The starting design was a nanobody modelled with its CDRs and part of its framework against an HTH ArsR-type domain-containing protein from Alphaproteobacteria.

Target sequence: MTEPTAARVFQALADSTRRDMVERLTDHALSVSALAAPYDMSLTAVGQHLAILEAAELVVTQKTGRVRTCALTRSGFDILEGWLKARRSRWEQHLDRLGEILDDDHTF

Starting nanobody, numbered sequentially along the chain: QVQLVESGGALVQPGGSLRLSCAASGFTFDEYVLRWYRQAPGKEREWVAGMSSSGTYTSYEDSVKGRFTISRDDARNTVYLQMNSLKPEDTAVYYCNVASDEQYWGQGTQVTVSS

Folding the sequences together gives this model.
């Protein structure tokens, strides 16, 4: 299985319905039919949204008996956090180096 | 063939109660998410309440929470919406909806809350 890229995670979260699904799952895991309750769509259409979230490793689905449940998973969020952290760290390094240059200029 | 027939809509005064029924045929509830929607004049249809296919999870739109209750009777193959403390803002046509691979809608029942 290929790990998702940051691009896949961003694309998964670009859709407002998928963001709402993620928001609702932060409180607790839900069955697919419980998740689907407020959306004006079939369970098949909800399943298509869940497949996109699952491919981005933001959600996992699991079947126990006749009930299919979905829950958040950390992998997609870790990818997004790592992407942001890497850019922030390089930006902070540039600011630190600029500060050293400016302090040297001001020594006299 | 899945068929849904709503009933129980009426004219009631503010603060009153109504119970809507949705008689279903052609399926069992254990594979379908069950929902109530409503549409007020000049507005888009909005979700009101839902129940998971197992019947163990219910959810409600914020403005009706605590006043409305979705329930079902598997023996009668019927979904209910108990509506208490009705307000003029609840005036709408109420629709039953069931969904699995496809969605099915009833024709609606009119609820009017007016003095």
């Amino acid at each position: 299985m290929t790990e998702p890229t940051a691009a896949r995670v961003f694309q998964a979260l670009a859709d407002s319905t998928r963001r709402d699904m993620v928001e609702r799952l932060t409180d607790h895991a839900l069955s697919v039919s419980a998740l689907a309750a407020p959306y004006d769509m079939s369970l098949t259409a909800v399943g298509q949204h869940l497949a996109i979230l699952e491919a981005a490793e933001l959600v996992v689905t699991q079947k126990t008996g006749r009930v299919r449940t979905c829950a958040l998973t950390r992998s997609g969020f870790d990818i997004l956090e790592g992407w942001l952290k890497a850019r922030r760290s390089r930006w902070e390094q540039h600011l630190d180096r600029l500060g050293e240059i400016l302090d040297d200029d001001h020594t006299f | 063939q899945v068929q849904l027939v709503e009933s129980g809509g009426a004219l009631v005064q503010p603060g009153g109660s109504l119970r809507l029924s949705c008689a279903a045929s052609g399926f069992t509830f254990d594979e379908y998410v069950l929902r109530w929607y409503r549409q007020a004049p000049g507005k888009e249809r909005e979700w009101v309440a839902g129940m998971s296919s197992s019947g163990t999870y219910t959810s409600y739109e914020d403005s009706v929470k605590g006043r409305f209750t979705i329930s079902r009777d598997d023996a009668r193959n019927t979904v209910y919406l108990q509506m208490n403390s009705l307000k003029p803002e609840d005036t709408a046509v109420y629709y039953c909806n069931v969904a699995s691979d496809e969605q099915y809608w009833g024709q609606g029942t009119q609820v009017t809350v007016s003095s």

Binder R35, Y37 and W47 hydrogen-bonded to the target backbone between A36 and M41, and binder R45 formed a salt bridge with target D40. CDR2 lay against target L30, S33 and A34, while CDR3 ran along target D40 to T44. All structures and outcomes here were computed with a structural model, so they are plausible but untested predictions.

The first trial was S54E, at a CDR2 serine with no steady hold on the target. Predicted binding was improved, and this became the baseline. The glutamate hydrogen-bonded to target S31 and S33, probably because its longer side chain could reach them.

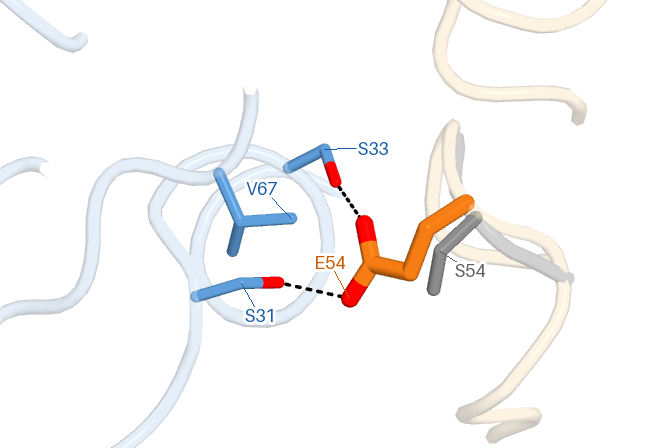
S54E near target S31, S33 and V67, with the old side chain gray, the new one orange and target residues blue. Dashes in these pictures mark polar contacts in a single prediction; some don't hold up in repeat predictions, and the text doesn't count them.

R35Y/Y57K replaced the CDR1 arginine that bonded to the backbone of target A36, A37, Y39 and M41, and a CDR2 tyrosine resting on target A34. The result was a large predicted loss, with no reliable placement of the nanobody. Tyrosine cannot match arginine's several hydrogen-bond donors, though either replacement could have been responsible.

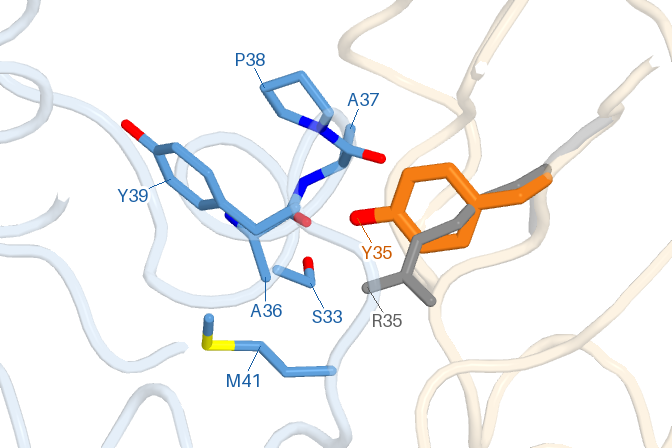
R35Y laid onto the baseline pose, beside target A36 to Y39 and M41.

A99K/Q103F changed two CDR3 residues. A99 grazed target M41, S42 and L43, while Q103 hydrogen-bonded to target D40 and lay against M41 and S42. Computed binding went down sharply, and the pose became uncertain. Phenylalanine cannot make the glutamine's bond, and lysine may have been too long for the alanine's space.

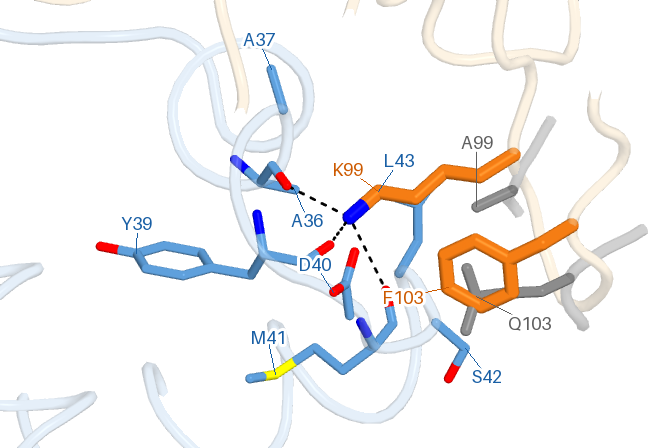
A99K/Q103F near target D40 to L43.

In CDR2, S52K/S53E replaced one serine nestled against target S33 and A34 and another that bonded to target S33 through both backbone and side chain. The variant was far inferior by the score and had no dependable pose. Two long side chains may have crowded this close approach to the target helix.

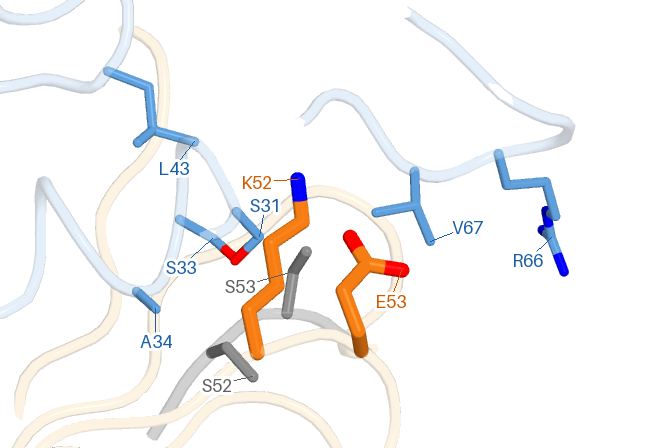
S52K/S53E near target S31, S33 and A34.

S52N/E102K changed the same serine beside target S33 and A34, plus a CDR3 glutamate that only brushed target S42. It was predicted to bind much worse, and the model could not settle on a complex. Even asparagine may be too large at 52, but its effect was not separated from the charge reversal.

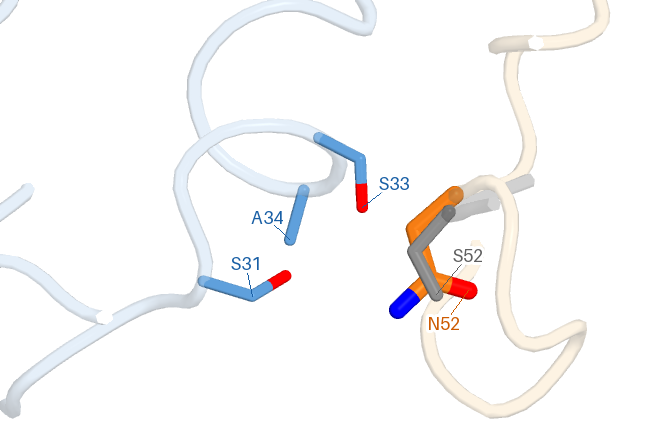
S52N near target S31, S33 and A34.

A99M/S100G altered the alanine skimming target M41 to L43 and the CDR3 serine whose backbone bonded to that of target L43. Predicted binding was greatly reduced, leaving no trustworthy pose. Methionine's bulk or glycine's flexibility could have disturbed the backbone pairing.

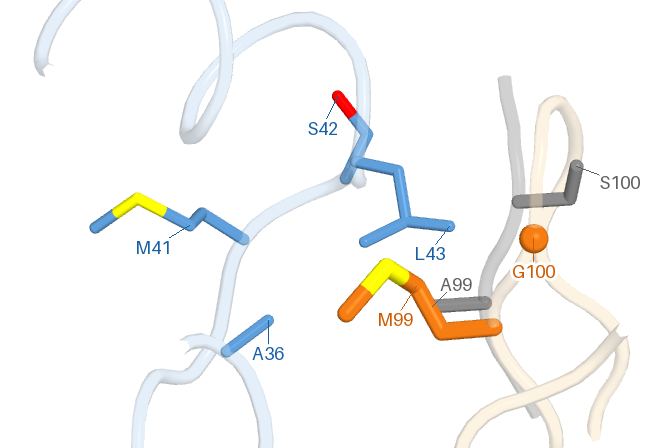
A99M/S100G near target M41, S42 and L43.

E54S/E102K reverted the glutamate bonded to target S31 and S33 and reversed the charge near target S42. A large predicted loss followed, with the binding mode unresolved. Serine presumably gave up those bonds, but the starting design had docked without them, so the contacts do not fully explain this.

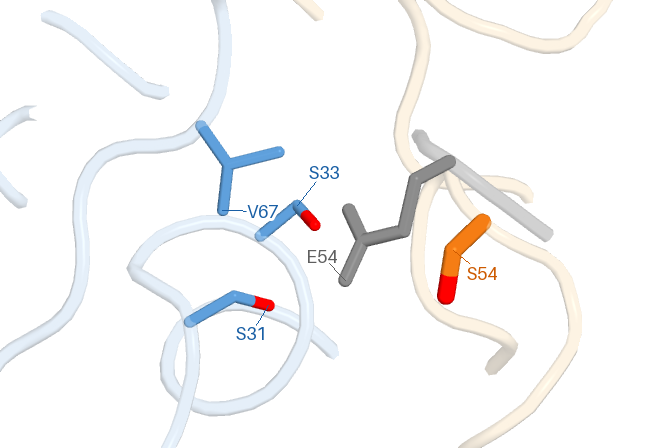
E54S near target S31, S33 and V67.

R35N/D101E replaced the arginine gripping the target backbone and a CDR3 aspartate that hydrogen-bonded to target T44 and, through its backbone, to target S42. The pair was far inferior by the score and could not be placed reliably. Asparagine is probably too short to span the arginine's partners, and the longer acid may also have fitted poorly.

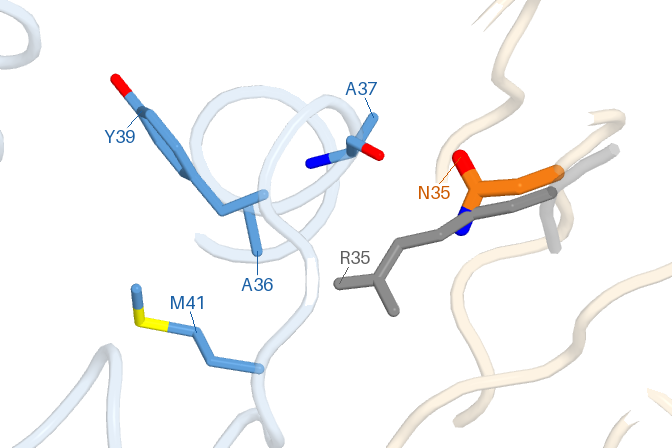
R35N near target A36, A37, Y39 and M41.

S100V changed only the serine paired with the backbone of target L43. Computed binding fell steeply, and no clear pose remained. Valine branches right next to the backbone, which may have hindered the shape this loop needs.

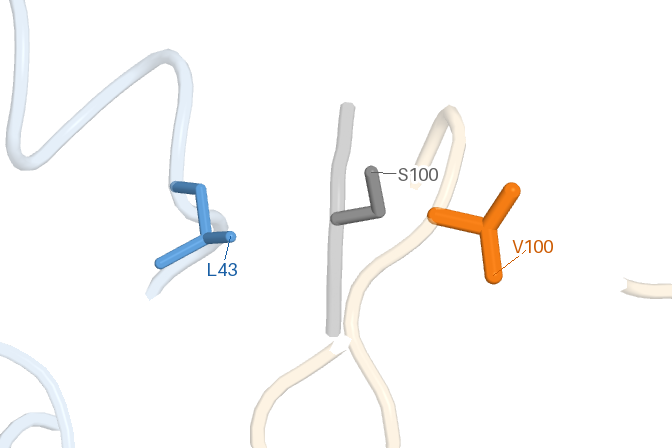
S100V laid onto the baseline pose, beside target L43.

In CDR1, D30E/R35E lengthened an aspartate that formed a salt bridge with target R66 and replaced the arginine bonded to target A36, A37, Y39 and M41. This variant was predicted to bind far worse and lacked a credible pose. Both replacements may have mattered, but a carboxylate is especially ill suited to facing backbone carbonyls, which need donors.

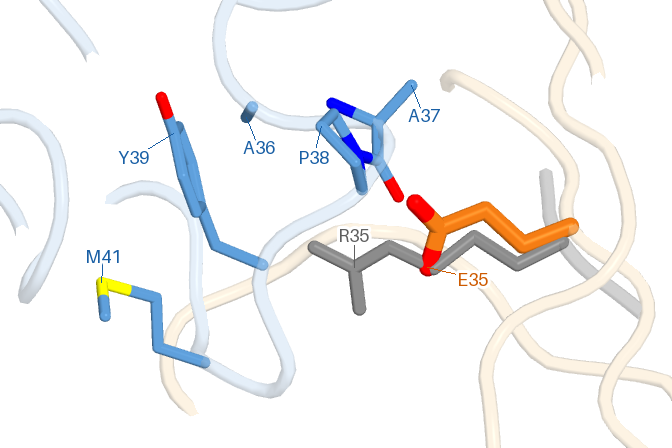
R35E laid onto the baseline pose, beside target A36 to Y39 and M41.

S52H/D101Y put rings in place of the serine against target S33 and A34 and the aspartate bonded to target S42 and T44. Predicted binding dropped heavily, and the nanobody's position was left in doubt. Either ring could have been too bulky for these close contacts.

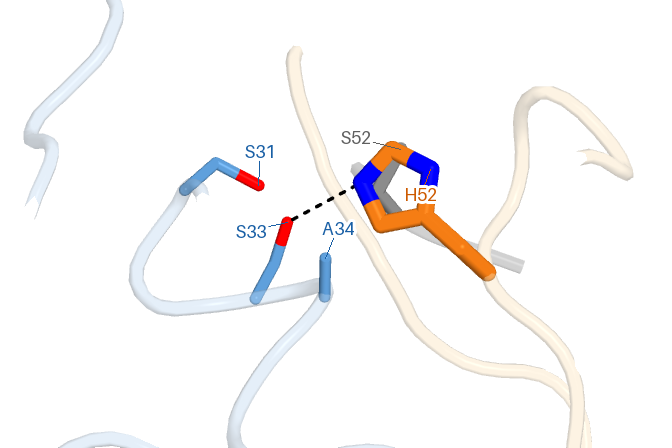
S52H near target S31, S33 and A34.

S100P returned to the backbone link with target L43. It brought a large predicted loss and no convincing complex. Proline has no amide hydrogen and restricts the chain, and either property could spoil backbone pairing.

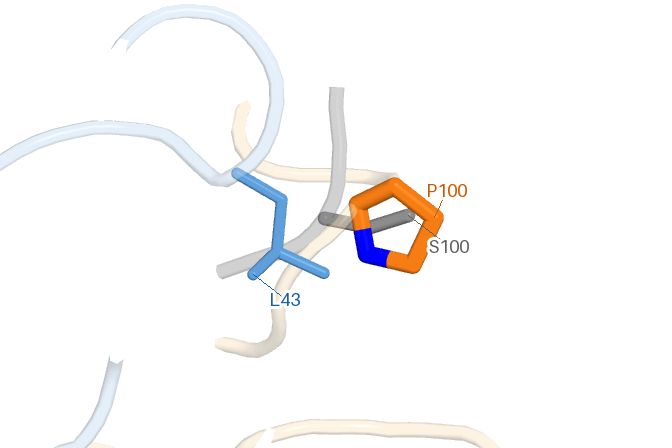
S100P beside target L43.

G50P/Y57A changed a CDR2 glycine in slight contact with target A37 and the tyrosine covering target A34. The design was far inferior by the score. Proline lay against target A37, but the alanine made no steady contact. Binder V33 also lost target L43, binder S53 its backbone bond to target S33, and binder D101 its bond to target T44. A stiffer backbone or the missing ring may have shifted the whole interface.

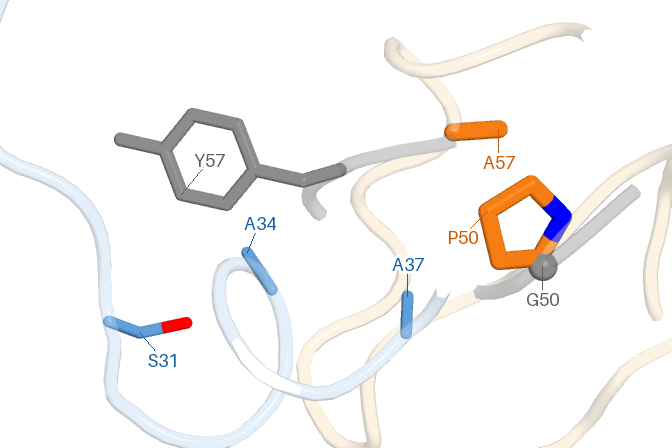
G50P/Y57A near target S31, A34 and A37.

V33N replaced a CDR1 valine seated against target S33, A37 and L43. Computed binding went down a long way, and the model found no firm pose. A polar amide probably sits badly on this largely nonpolar patch.

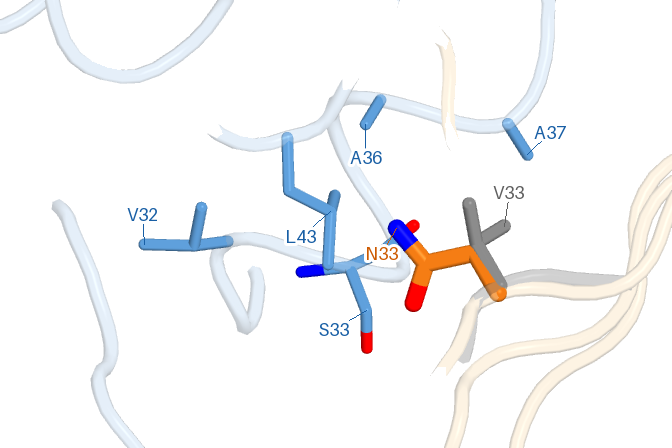
V33N laid onto the baseline pose, near target S33, A37 and L43.

S59E/E102K changed a CDR2 serine that grazed target A37, along with the glutamate at the edge of target S42. It gave a predicted gain and became the baseline. E59 formed a salt bridge with target R24, while K102 still only brushed target S42. The new charge pair is the likelier cause, although neither replacement was tried alone. Lysine at 102, present in two earlier losses, was tolerable in this setting.

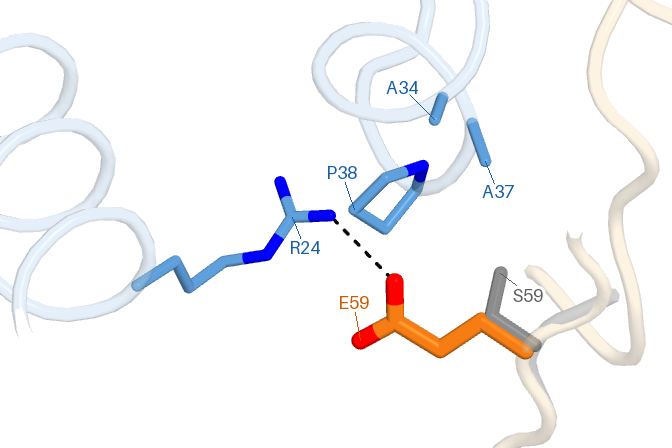
S59E near target R24, A34, A37 and P38.

G50F/S53I replaced the glycine beside target A37 and the serine bonded to target S33. Predicted binding was much reduced, with no well-defined pose. There may be no room for a ring at 50, or the greasy, branched isoleucine may not suit the polar site at 53.

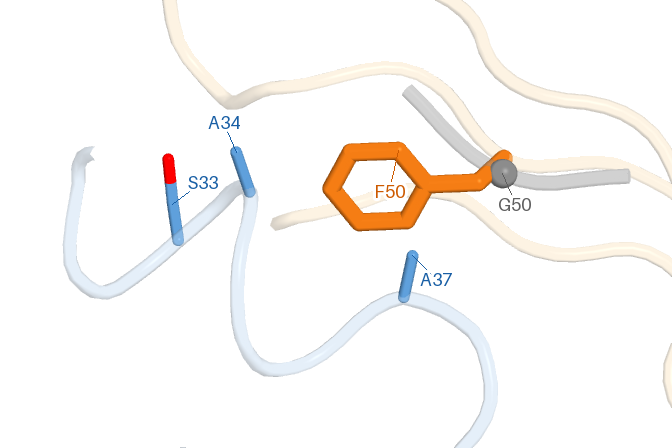
G50F near target S33, A34 and A37.

S100F put an aromatic residue at the backbone link to target L43. It was predicted to bind worse. The phenylalanine nevertheless bonded to the backbones of target L43 and T44 and leaned on L43, and binder R35 gained packing against target A37. Unlike valine and proline it preserved the pairing, so size alone was probably not their problem. The contacts do not explain this loss.

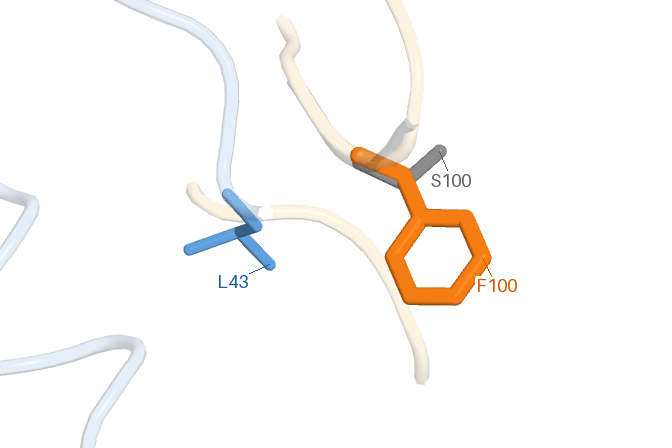
S100F beside target L43.

S52A/S53D replaced the serine against target S33 and A34 and its neighbour bonded to target S33. The variant was superior by the score and became the baseline. A52 kept both contacts, while D53 only skimmed target S33. Binder E31 gained a salt bridge with target R68, and the backbones of binder Y32 and D101 gained bonds to target S33 and T44, respectively. Binder V33 lost target L43, and binder E54 lost both its hydrogen bonds. The two short side chains may have let the loops resettle, though neither can be credited alone.

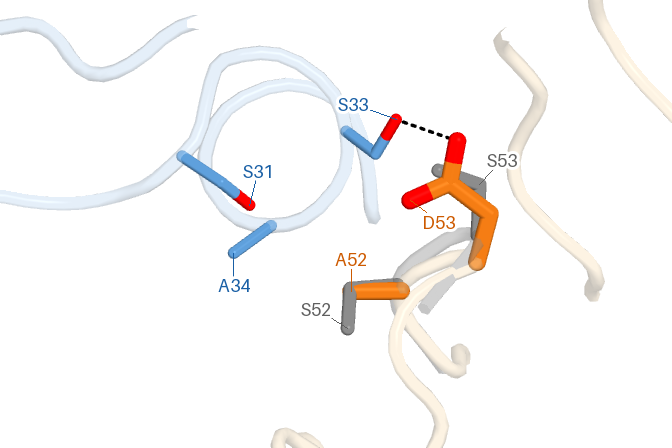
S52A/S53D near target S31, S33 and A34.

The best design overall carried S52A/S53D/S54E/S59E/E102K. It was predicted to bind far better than the start, with a confidently modelled interface.

Final sequence: QVQLVESGGALVQPGGSLRLSCAASGFTFDEYVLRWYRQAPGKEREWVAGMADEGTYTEYEDSVKGRFTISRDDARNTVYLQMNSLKPEDTAVYYCNVASDKQYWGQGTQVTVSS

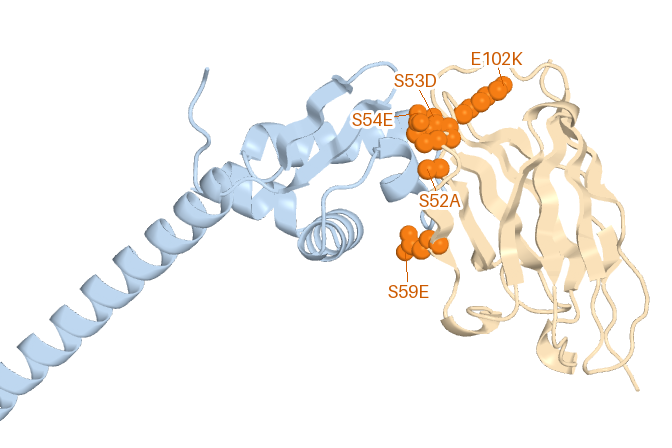
The final complex, with the target pale blue, the binder pale orange and side chains that differ from the start as orange spheres.

For this target, the predictions favor hydrogen-bond donors facing the exposed backbone from A36 to M41, supplied by binder R35, Y37 and W47, with binder R45 and Q103 engaging target D40. Around target A34 and A37, they favor nonpolar valine at binder 33, tyrosine at 57 and small residues at 50 and 52. Serine at binder 100 was the best option tried for pairing with the backbone of target L43. Acids at binder 31 and 59 suit target R68 and R24, and acids at 53 and 54 accompanied predicted gains, though neither kept a hydrogen bond in the final model.

The clearest things to avoid are asparagine at binder 33 and valine, proline or phenylalanine at 100, each tested alone. The predictions also disfavor replacing binder R35 or enlarging binder 50, 52, 99 or 101, but that evidence comes only from paired replacements.